# Nanobody substitutions against an ASCH domain-containing protein

The target is an ASCH domain-containing protein from Euryarchaeota.

Target sequence: MMTEKKKGLIVREPYATLIVEGEKVWEIRKSRTKIRGEVLIISNGKAIGKAELVDVLGPFSPEELAEHFDKHRAEPEFLKEYSNGKPLYAWVFKNAEKFEKPKEVEMAKGVQIWANVVLKD

Starting nanobody, numbered sequentially along the chain: QVQLQESGGGLVQAGGSLRLSCAASGYTISDHGVGWYRQAPGKEREFVAAIFARSFTAYADSVKGRFTISRDNAKNTVYLQMNSLKPEDTAVYYCAAGGFPPPSSNNYWGQGTQVTVSS

Predicted structure:
């Protein structure tokens, strides 16, 4: 195959940078995922690095997540509003790697969480 | 509508200092991590510094010890204090924040403020 599709996780700055730097090992989301293994971290339409999705923990309340700030780096007020009274889940990353420069990707327009991406290198 | 506006850029001699501001409207900036990024002509935009809850901060290696990020929640503003400026710091500086409620695949970005460091 001359082209390989990879899973891309869309993350907002500055949290995307923290993931690829290894400073944020939990990404907090509203649902579980069955996806595991290497994922590209997508920031502003480009792949800025990769990490390995190894586990999904939860359910959590925002109050329970406050005890794990060192893992997720999300603001408590954001978690309360994001939750809107429903449980949250921690997507657990290991082996983060930041690329020396962001890589161009092809992916579907309008995707918000998961993208199937092709690196344009 | 969420808007970020950078200010405080300008021309400064090497060794000088500038303080950049990122003022937000349309949401409370303390609810999200806020980062500073910069882009020099012909180069990729690069991470400079970020501030998060509980006083956690992160800096690019190239600016550690010279730049300090801070936040004033009463003014809904994030600052970047830039000391010991070098010509290599010349760039347009942007602030970025994750939206609330979460937007599509893009962050909120400001329009940028030019910093020019002369030797």
């Amino acid at each position: 195959m001359m082209t390989e599709k990879k899973k891309g996780l869309i993350v907002r700055e500055p949290y995307a940078t923290l993931i690829v730097e290894g400073e944020k090992v939990w990404e907090i989301r509203k649902s579980r995922t069955k996806i595991r293994g290497e994922v590209l971290i997508i920031s502003n339409g480009k792949a800025i690095g990769k990490a390995e999705l190894v586990d999904v923990l939860g359910p959590f309340s925002p109050e329970e997540l406050a005890e794990h700030f060192d893992k997720h780096r999300a603001e408590p007020e954001f978690l309360k509003e994001y939750s809107n009274g429903k449980p949250l889940y921690a997507w657990v990353f290991k082996n983060a790697e930041k690329f020396e420069k962001p890589k161009e990707v092809e992916m579907a327009k309008g995707v918000q969480i998961w993208a199937n991406v092709v690196l344009k290198d | 509508q969420v808007q970020l506006q950078e200010s405080g850029g300008g021309l400064v001699q090497a060794g000088g200092s500038l303080r950049l501001s990122c003022a937000a409207s349309g949401y409370t900036i303390s609810d999200h991590g806020v980062g500073w990024y910069r882009q020099a002509p012909g180069k990729e935009r690069e991470f400079v510094a970020a501030i998060f809850a509980r006083s956690f901060t992160a800096y690019a290696d190239s600016v550690k010890g010279r730049f300090t990020i801070s936040r004033d929640n009463a003014k809904n503003t994030v600052y970047l204090q830039m000391n010991s400026l070098k010509p290599e710091d010349t760039a347009v500086y942007y602030c970025a924040a994750g939206g609330f409620p979460p937007p599509s695949s893009n962050n909120y970005w400001g329009q940028g403020t030019q910093v020019t460091v002369s030797s």

Every structure and change in binding described here is computed rather than measured.

## Candidate 1

Do V34F in CDR1 and F52E in CDR2 reduce the binder's affinity for the target?

Prediction: Yes, affinity seems to decrease.

One substitution adds bulk and the other trades a ring for an acid. Neither design docks reliably, so contacts cannot explain the loss. The starting nanobody remains the template, the best design so far.

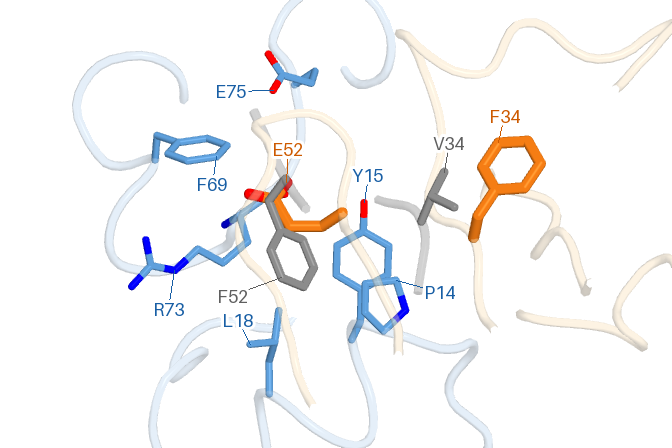
F52E and V34F near target Y15, L18 and F69, with old side chains gray, new ones orange and target residues blue. The close-ups each come from a single predicted structure, whose polar contacts are dashed; the discussion ignores those that don't recur across predictions.

## Candidate 2

Can the N106Q variant out-bind the template?

Prediction: No, it is expected to fall short.

This CDR3 side chain keeps its amide and gains one carbon. With both poses uncertain, the reason is unclear.

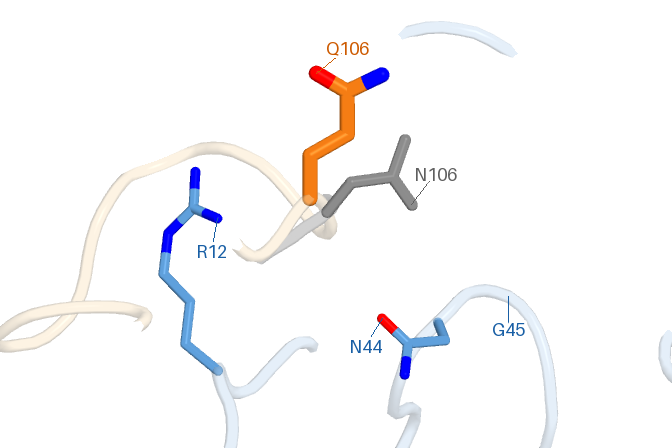
N106Q with target R12, N44 and G45.

## Candidate 3

Does F56I enhance binding to the target?

Prediction: No, it reduces modelled binding.

A branched hydrocarbon replaces a flat ring in CDR2, but there is still no dependable interface to interpret.

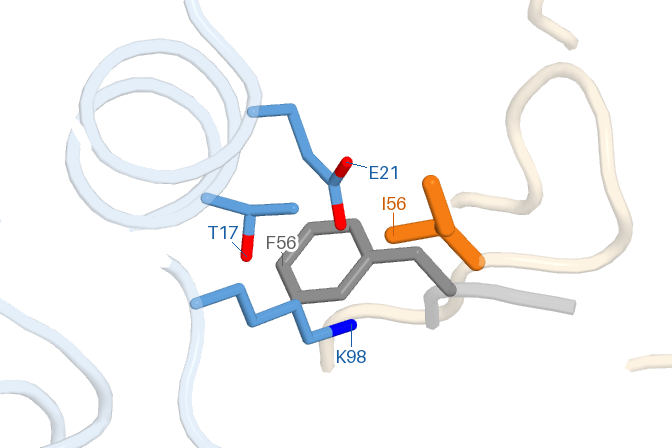
F56I with target T17, E21 and K98, the old binder laid onto the new pose.

## Candidate 4

Briefly: D31S plus F100R, and binding?

Prediction: The pair is expected to impair it.

CDR1 loses a negative charge and CDR3 gains a positive one. The binder's placement remains unresolved, and neither substitution can be singled out.

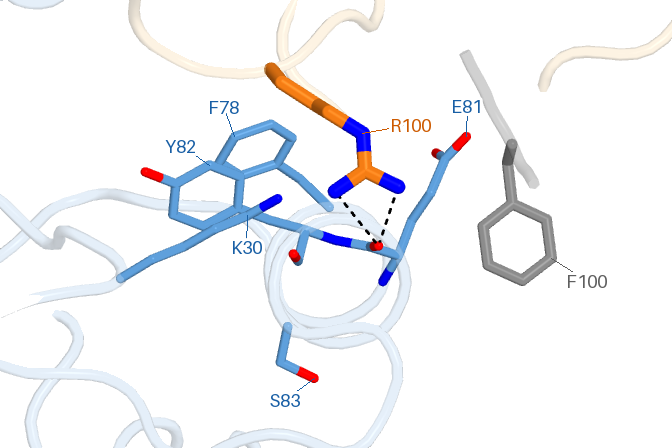
F100R with target F78, E81 and Y82, the old binder laid onto the new pose.

## Candidate 5

Does F52L reduce the binder's affinity?

Prediction: No, affinity seems to increase greatly.

A well-defined pose appears, with L52 in CDR2 resting against Y15 on a target helix. Leucine is hydrophobic like phenylalanine, but its smaller size may let the loop settle onto the surface. This candidate becomes the template.

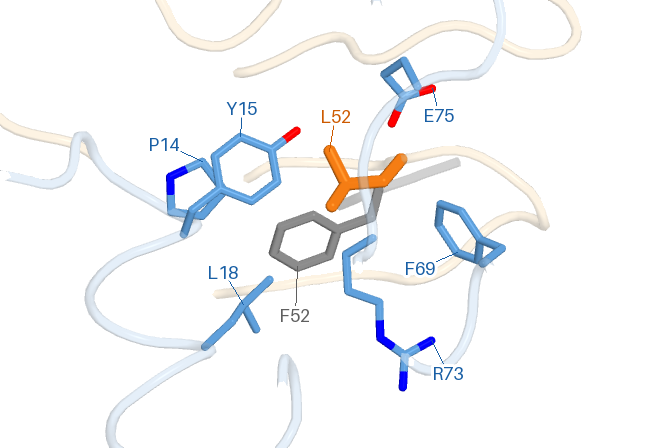
F52L with target Y15, L18, F69 and R73.

## Candidate 6

Can the variant with H32Y, G33I and F56R out-bind the template?

Prediction: No, its computed binding falls far short.

In the template's CDR1, H32 lies against target E77 and the G33 backbone hydrogen-bonds to target E75. Binder F56 sits among target L18, E23, F69 and R73. Changing all three leaves no reliable pose, and the blame cannot be divided.

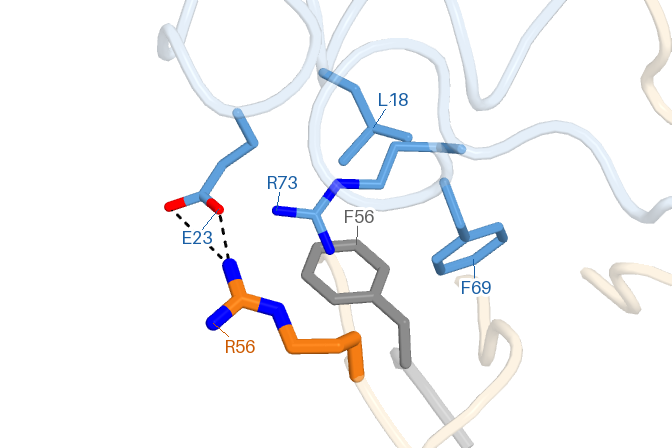
F56R with target L18, E23, F69 and R73.

## Candidate 7

Do A53S, F100P and S105E enhance binding?

Prediction: Yes, they enhance modelled binding.

In CDR2, S53 gives up alanine's contact with target F69, but keeps the backbone hydrogen bond to target E75 and also bonds to it through its hydroxyl. In CDR3, P100 meets target F78, whereas phenylalanine met target Y15. Binder E105 grazes target R12, where serine had no regular partner.

The pose also moves, so the credit belongs to the set. All three enter the template.

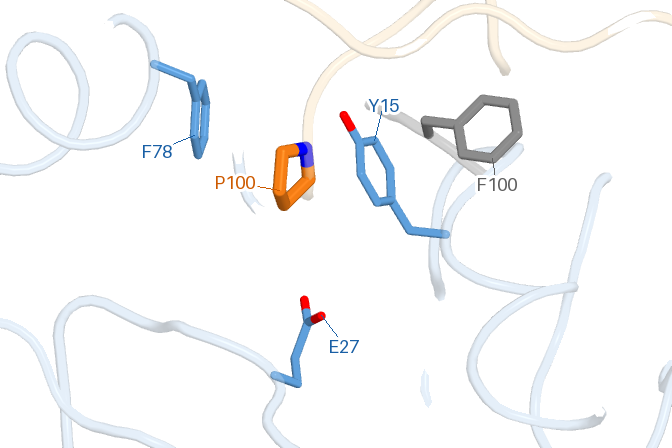
F100P with target Y15, E27 and F78, the old binder laid onto the new pose.

## Candidate 8

Briefly: G98W and binding?

Prediction: It impairs computed binding.

Glycine in CDR3 only brushes target R12 and E13. Tryptophan presses against both and target P14, and hydrogen-bonds to the E13 backbone, while binder F56 loses touch with target E23. The added contacts do not explain the decline; perhaps the large ring is costly to accommodate.

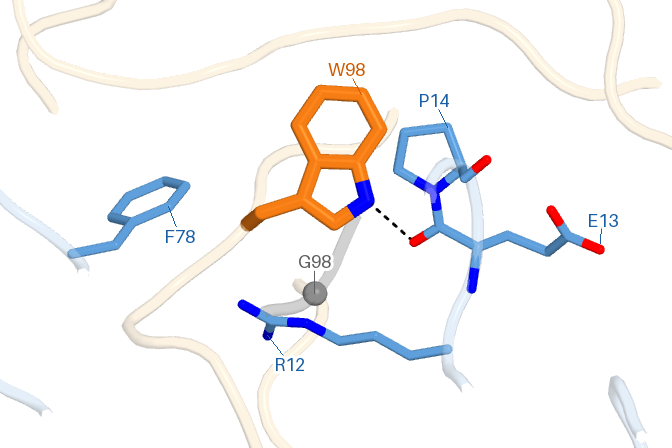
G98W with target R12, E13, P14 and F78.

## Candidate 9

Do S30F, R54S and P102N reduce affinity?

Prediction: Yes, affinity seems to decrease sharply.

Binder position 30 has no lasting contact either way. Binder S54 stays against target F69, but exchanges arginine's hydrogen bond to the target A66 backbone for one from its own backbone to target E75. In CDR3, P102 leans on target Y82, whereas N102 merely skims target R12. Losing arginine's reach or proline's packing could account for the drop.

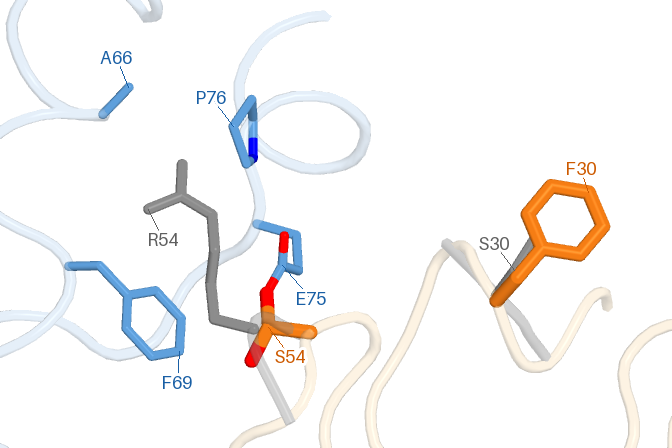
R54S and S30F with target A66, F69, E75 and P76.

## Candidate 10

Can the variant with H32T and P103N out-bind the template?

Prediction: Yes, it is expected to.

Local contacts explain little. Binder position 32 remains at the fringe of target Y15 and E75, and binder position 103 loses faint contacts with target R12 and Q112.

The binder resettles, however: its framework Y37 now hydrogen-bonds to target T17, and its S104 backbone to target R12. These gains may outweigh a new close approach between two acids, binder D31 and target E81. Both substitutions are carried forward.

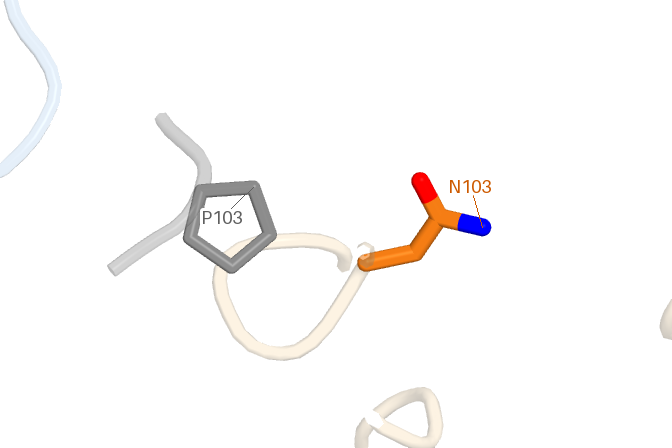
P103N, the old binder laid onto the new pose, with no target residue close enough to draw.

## Candidate 11

Do V34L, L52Y and S104Y enhance binding?

Prediction: No, they greatly reduce modelled binding.

In the template, binder V34 just reaches target P14, and binder L52 nestles among target L18, F69 and R73. Binder S104 contacts target R12 and F78. With all three enlarged, docking becomes uncertain. A poor fit for rings at position 52 would agree with candidate 5, though L52Y is not tested alone.

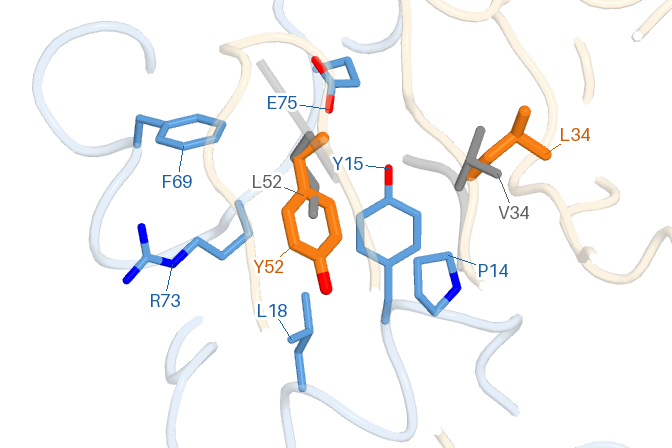
L52Y and V34L with target P14, L18, F69 and R73, the variant laid onto the earlier pose.

## Candidate 12

Briefly: G33V plus A58Y, and binding?

Prediction: The pair severely impairs computed binding.

Binder V33 lies against target P14 and Y15 but lacks glycine's backbone hydrogen bond to Y15. In CDR2, A58 hardly reaches target L18, whereas Y58 covers target L18, E21 and E23 and hydrogen-bonds to E21.

The pose changes, and binder Y37 loses its hydrogen bonds to target E13 and T17. A side chain at binder position 33 may push the surfaces out of register.

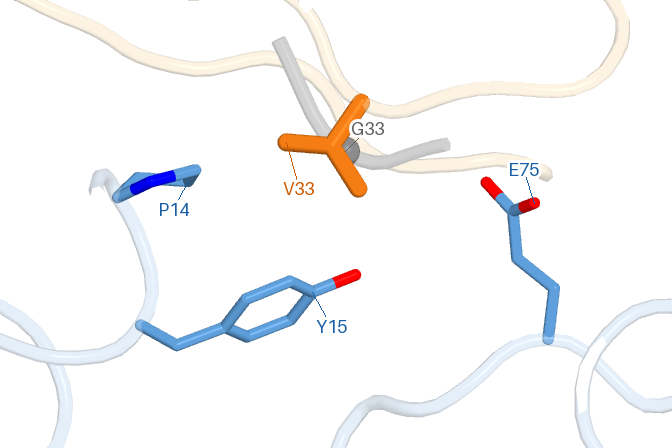
G33V with target P14, Y15 and E75.

## Candidate 13

Do T32Y, G35Y and F56A reduce affinity?

Prediction: Yes, affinity seems to decrease greatly.

Binder T32 lightly touches target Y15 and E75, and binder G35 does the same at target P14. Tyrosines may crowd these spots, while F56A removes the ring lying against target L18, E23, F69 and R73. No convincing pose remains.

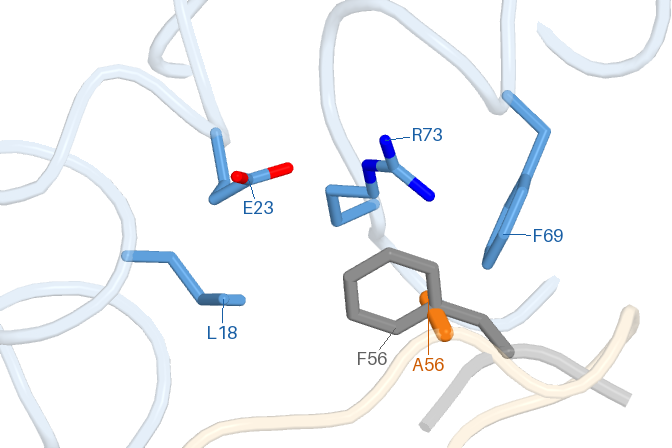
F56A with target L18, E23, F69 and R73.

## Candidate 14

Can the F56R variant out-bind the template?

Prediction: No, it is expected to fall far short.

This substitution alone is enough to unsettle the pose. Arginine could in principle pair with target E23, but it probably covers target L18 and F69 less well than phenylalanine, and its charge may repel target R73.

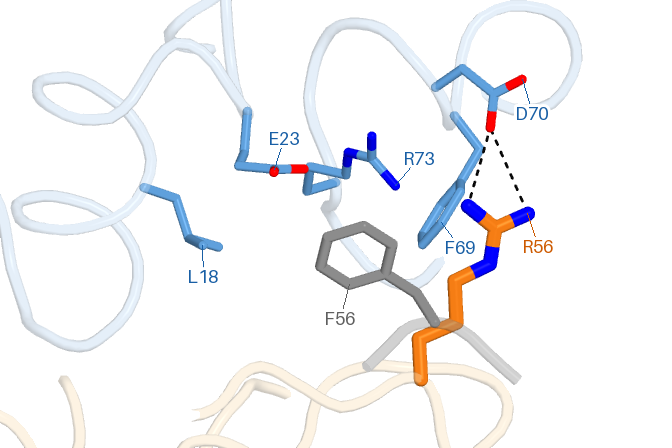
F56R with target L18, E23, F69, D70 and R73.

## Candidate 15

Do G33I, R54G and F56R enhance binding?

Prediction: No, they reduce modelled binding by a wide margin.

G33I adds bulk where the binder backbone bonds to target Y15, and R54G removes a side chain resting on target F69. The binder cannot be placed reliably. Since F56R does that by itself, little can be learned about the other two.

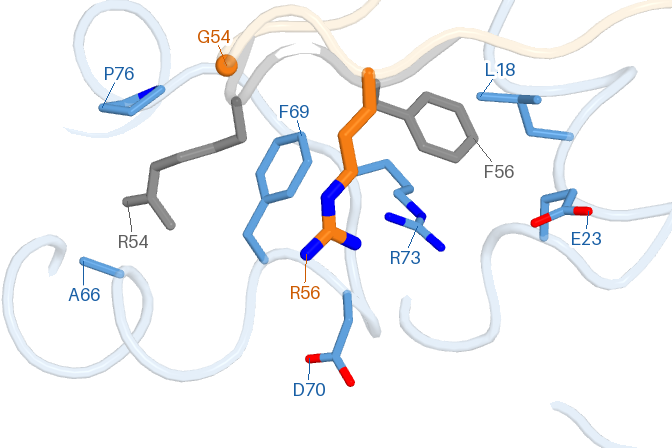
F56R and R54G with target L18, A66, F69 and R73, the variant laid onto the earlier pose.

## Candidate 16

Briefly: D31K plus A58Y, and binding?

Prediction: The pair improves computed binding.

Binder D31 holds a negative charge near target E81. Lysine turns that likely repulsion into a salt bridge and also lies along target E77. Binder Y58 again replaces alanine's faint contact with packing across target L18, E21 and E23 and a hydrogen bond to E21, although binder F56 loses target E23.

Both substitutions join the template, with their separate contributions unknown. Because A58Y is tolerated here, G33V looks the likelier problem in candidate 12.

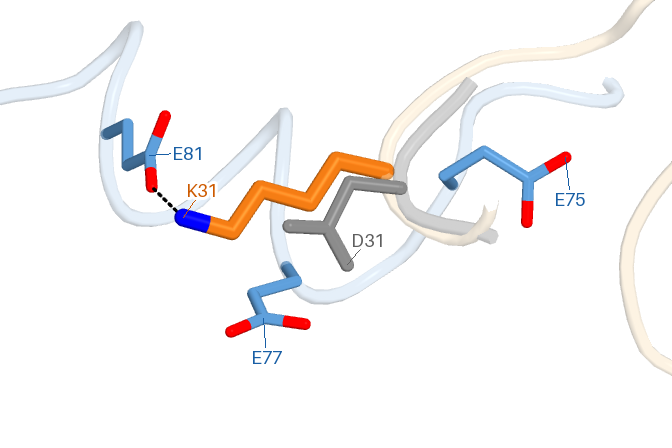
D31K with target E75, E77 and E81.

## Candidate 17

Do G35K, Y58R and P101S reduce affinity?

Prediction: Yes, affinity seems to decrease steeply.

Binder K35 meets target Y15, where glycine grazed target P14. Binder R58 keeps target L18 and forms a salt bridge with target E21, but loses target E23. Binder P101 sits against target F78, E81 and Y82, whereas serine only brushes target E27 and I28.

The binder moves, bringing its Y27 and T32 onto target F78 but separating its K31 from target E77 and E81. The new contacts apparently fail to replace the old ones.

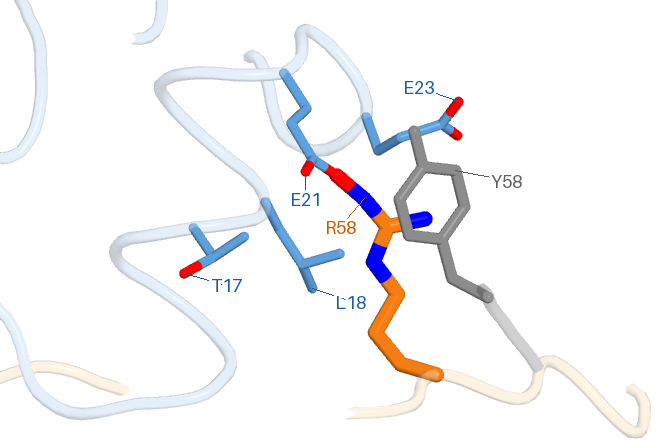
Y58R with target T17, L18, E21 and E23.

## Candidate 18

Can the variant with L52R and R54V out-bind the template?

Prediction: No, its modelled binding falls far short.

L52R puts a long, charged side chain where leucine fits among target Y15, L18, F69 and R73. Binder R54 touches target F69 and hydrogen-bonds to the target A66 backbone, a bond valine's side chain cannot make. Either change might explain why the pose becomes uncertain.

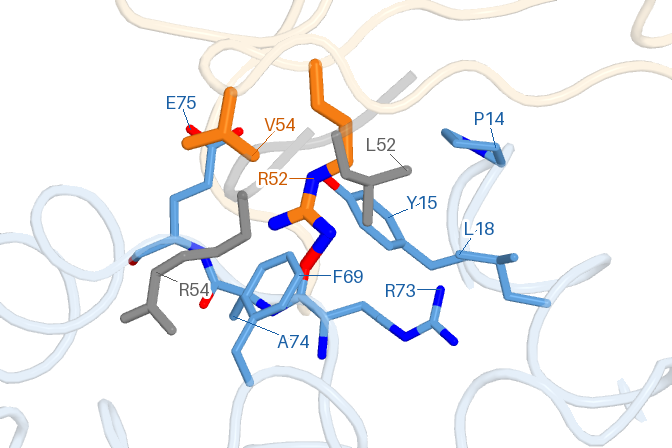
L52R and R54V with target Y15, L18, F69 and R73.

## Candidate 19

Do A50D, R54G and F56D enhance binding?

Prediction: No, they strongly reduce computed binding.

Acids replace binder A50, which rests on target P14, and binder F56, which rests on target L18, F69 and R73. R54G removes the side chain reaching target A66. No trustworthy pose emerges, plausibly because burying charges against nonpolar surface is costly. The template stays.

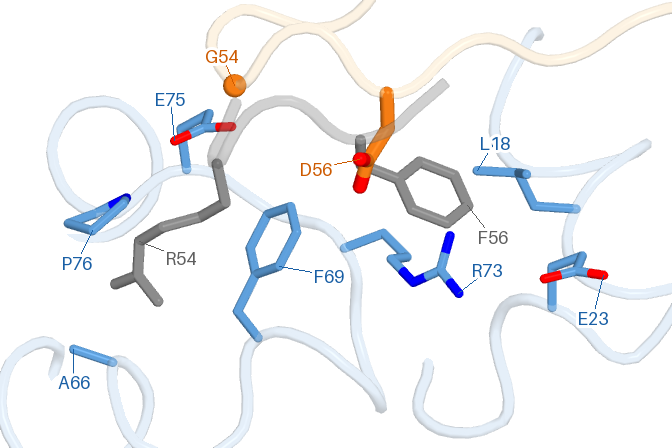
F56D and R54G with target L18, A66, F69 and R73.

## What this target wants from a binder

Candidate 16 is the best design overall and is predicted to bind far better than the start. It carries D31K, H32T, F52L, A53S, A58Y, F100P, P103N and S105E.

Final sequence: QVQLQESGGGLVQAGGSLRLSCAASGYTISKTGVGWYRQAPGKEREFVAAILSRSFTYYADSVKGRFTISRDNAKNTVYLQMNSLKPEDTAVYYCAAGGPPPNSENNYWGQGTQVTVSS

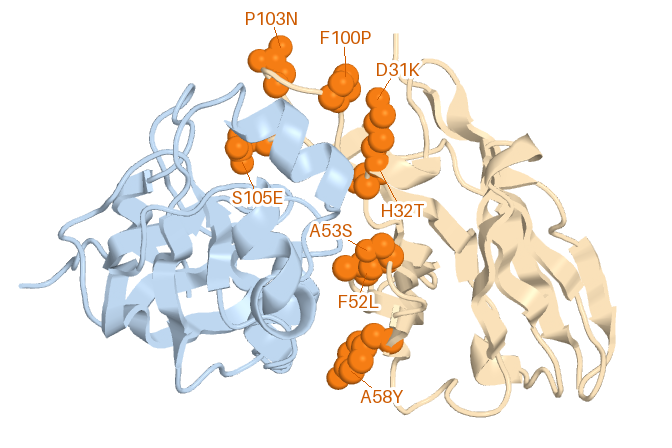
The final complex, with the target pale blue, the binder pale orange and side chains that differ from the start as orange spheres.

The predictions favor a hydrophobic CDR2 centre against target L18, F69 and R73: leucine at binder position 52 and phenylalanine at 56. Single substitutions support both choices.

Around that centre, the evidence comes from combined substitutions. It favors binder side chains that complement the target's acids: positive K31 for E81, and the hydroxyls of S53 and Y58 for E75 and E21. It also favors keeping the binder's long R54 for the target A66 backbone, small A50 for target P14, and nonpolar P101 for target F78 and Y82.

In the final model, binder Y37, S104, N107 and W109 hold the target's R12, E13 and T17 region, while binder E44 and E105 form salt bridges with target K46 and R29, respectively. None of these positions is tested alone.

The predictions disfavor arginine at binder position 56 and tryptophan at 98. More tentatively, they argue against charge at 50 or 52, rings at 52, and larger residues in place of glycines 33 and 35. They tend to favor designs that preserve the surrounding hydrogen bonds and packing over those that only add contacts at the substituted position.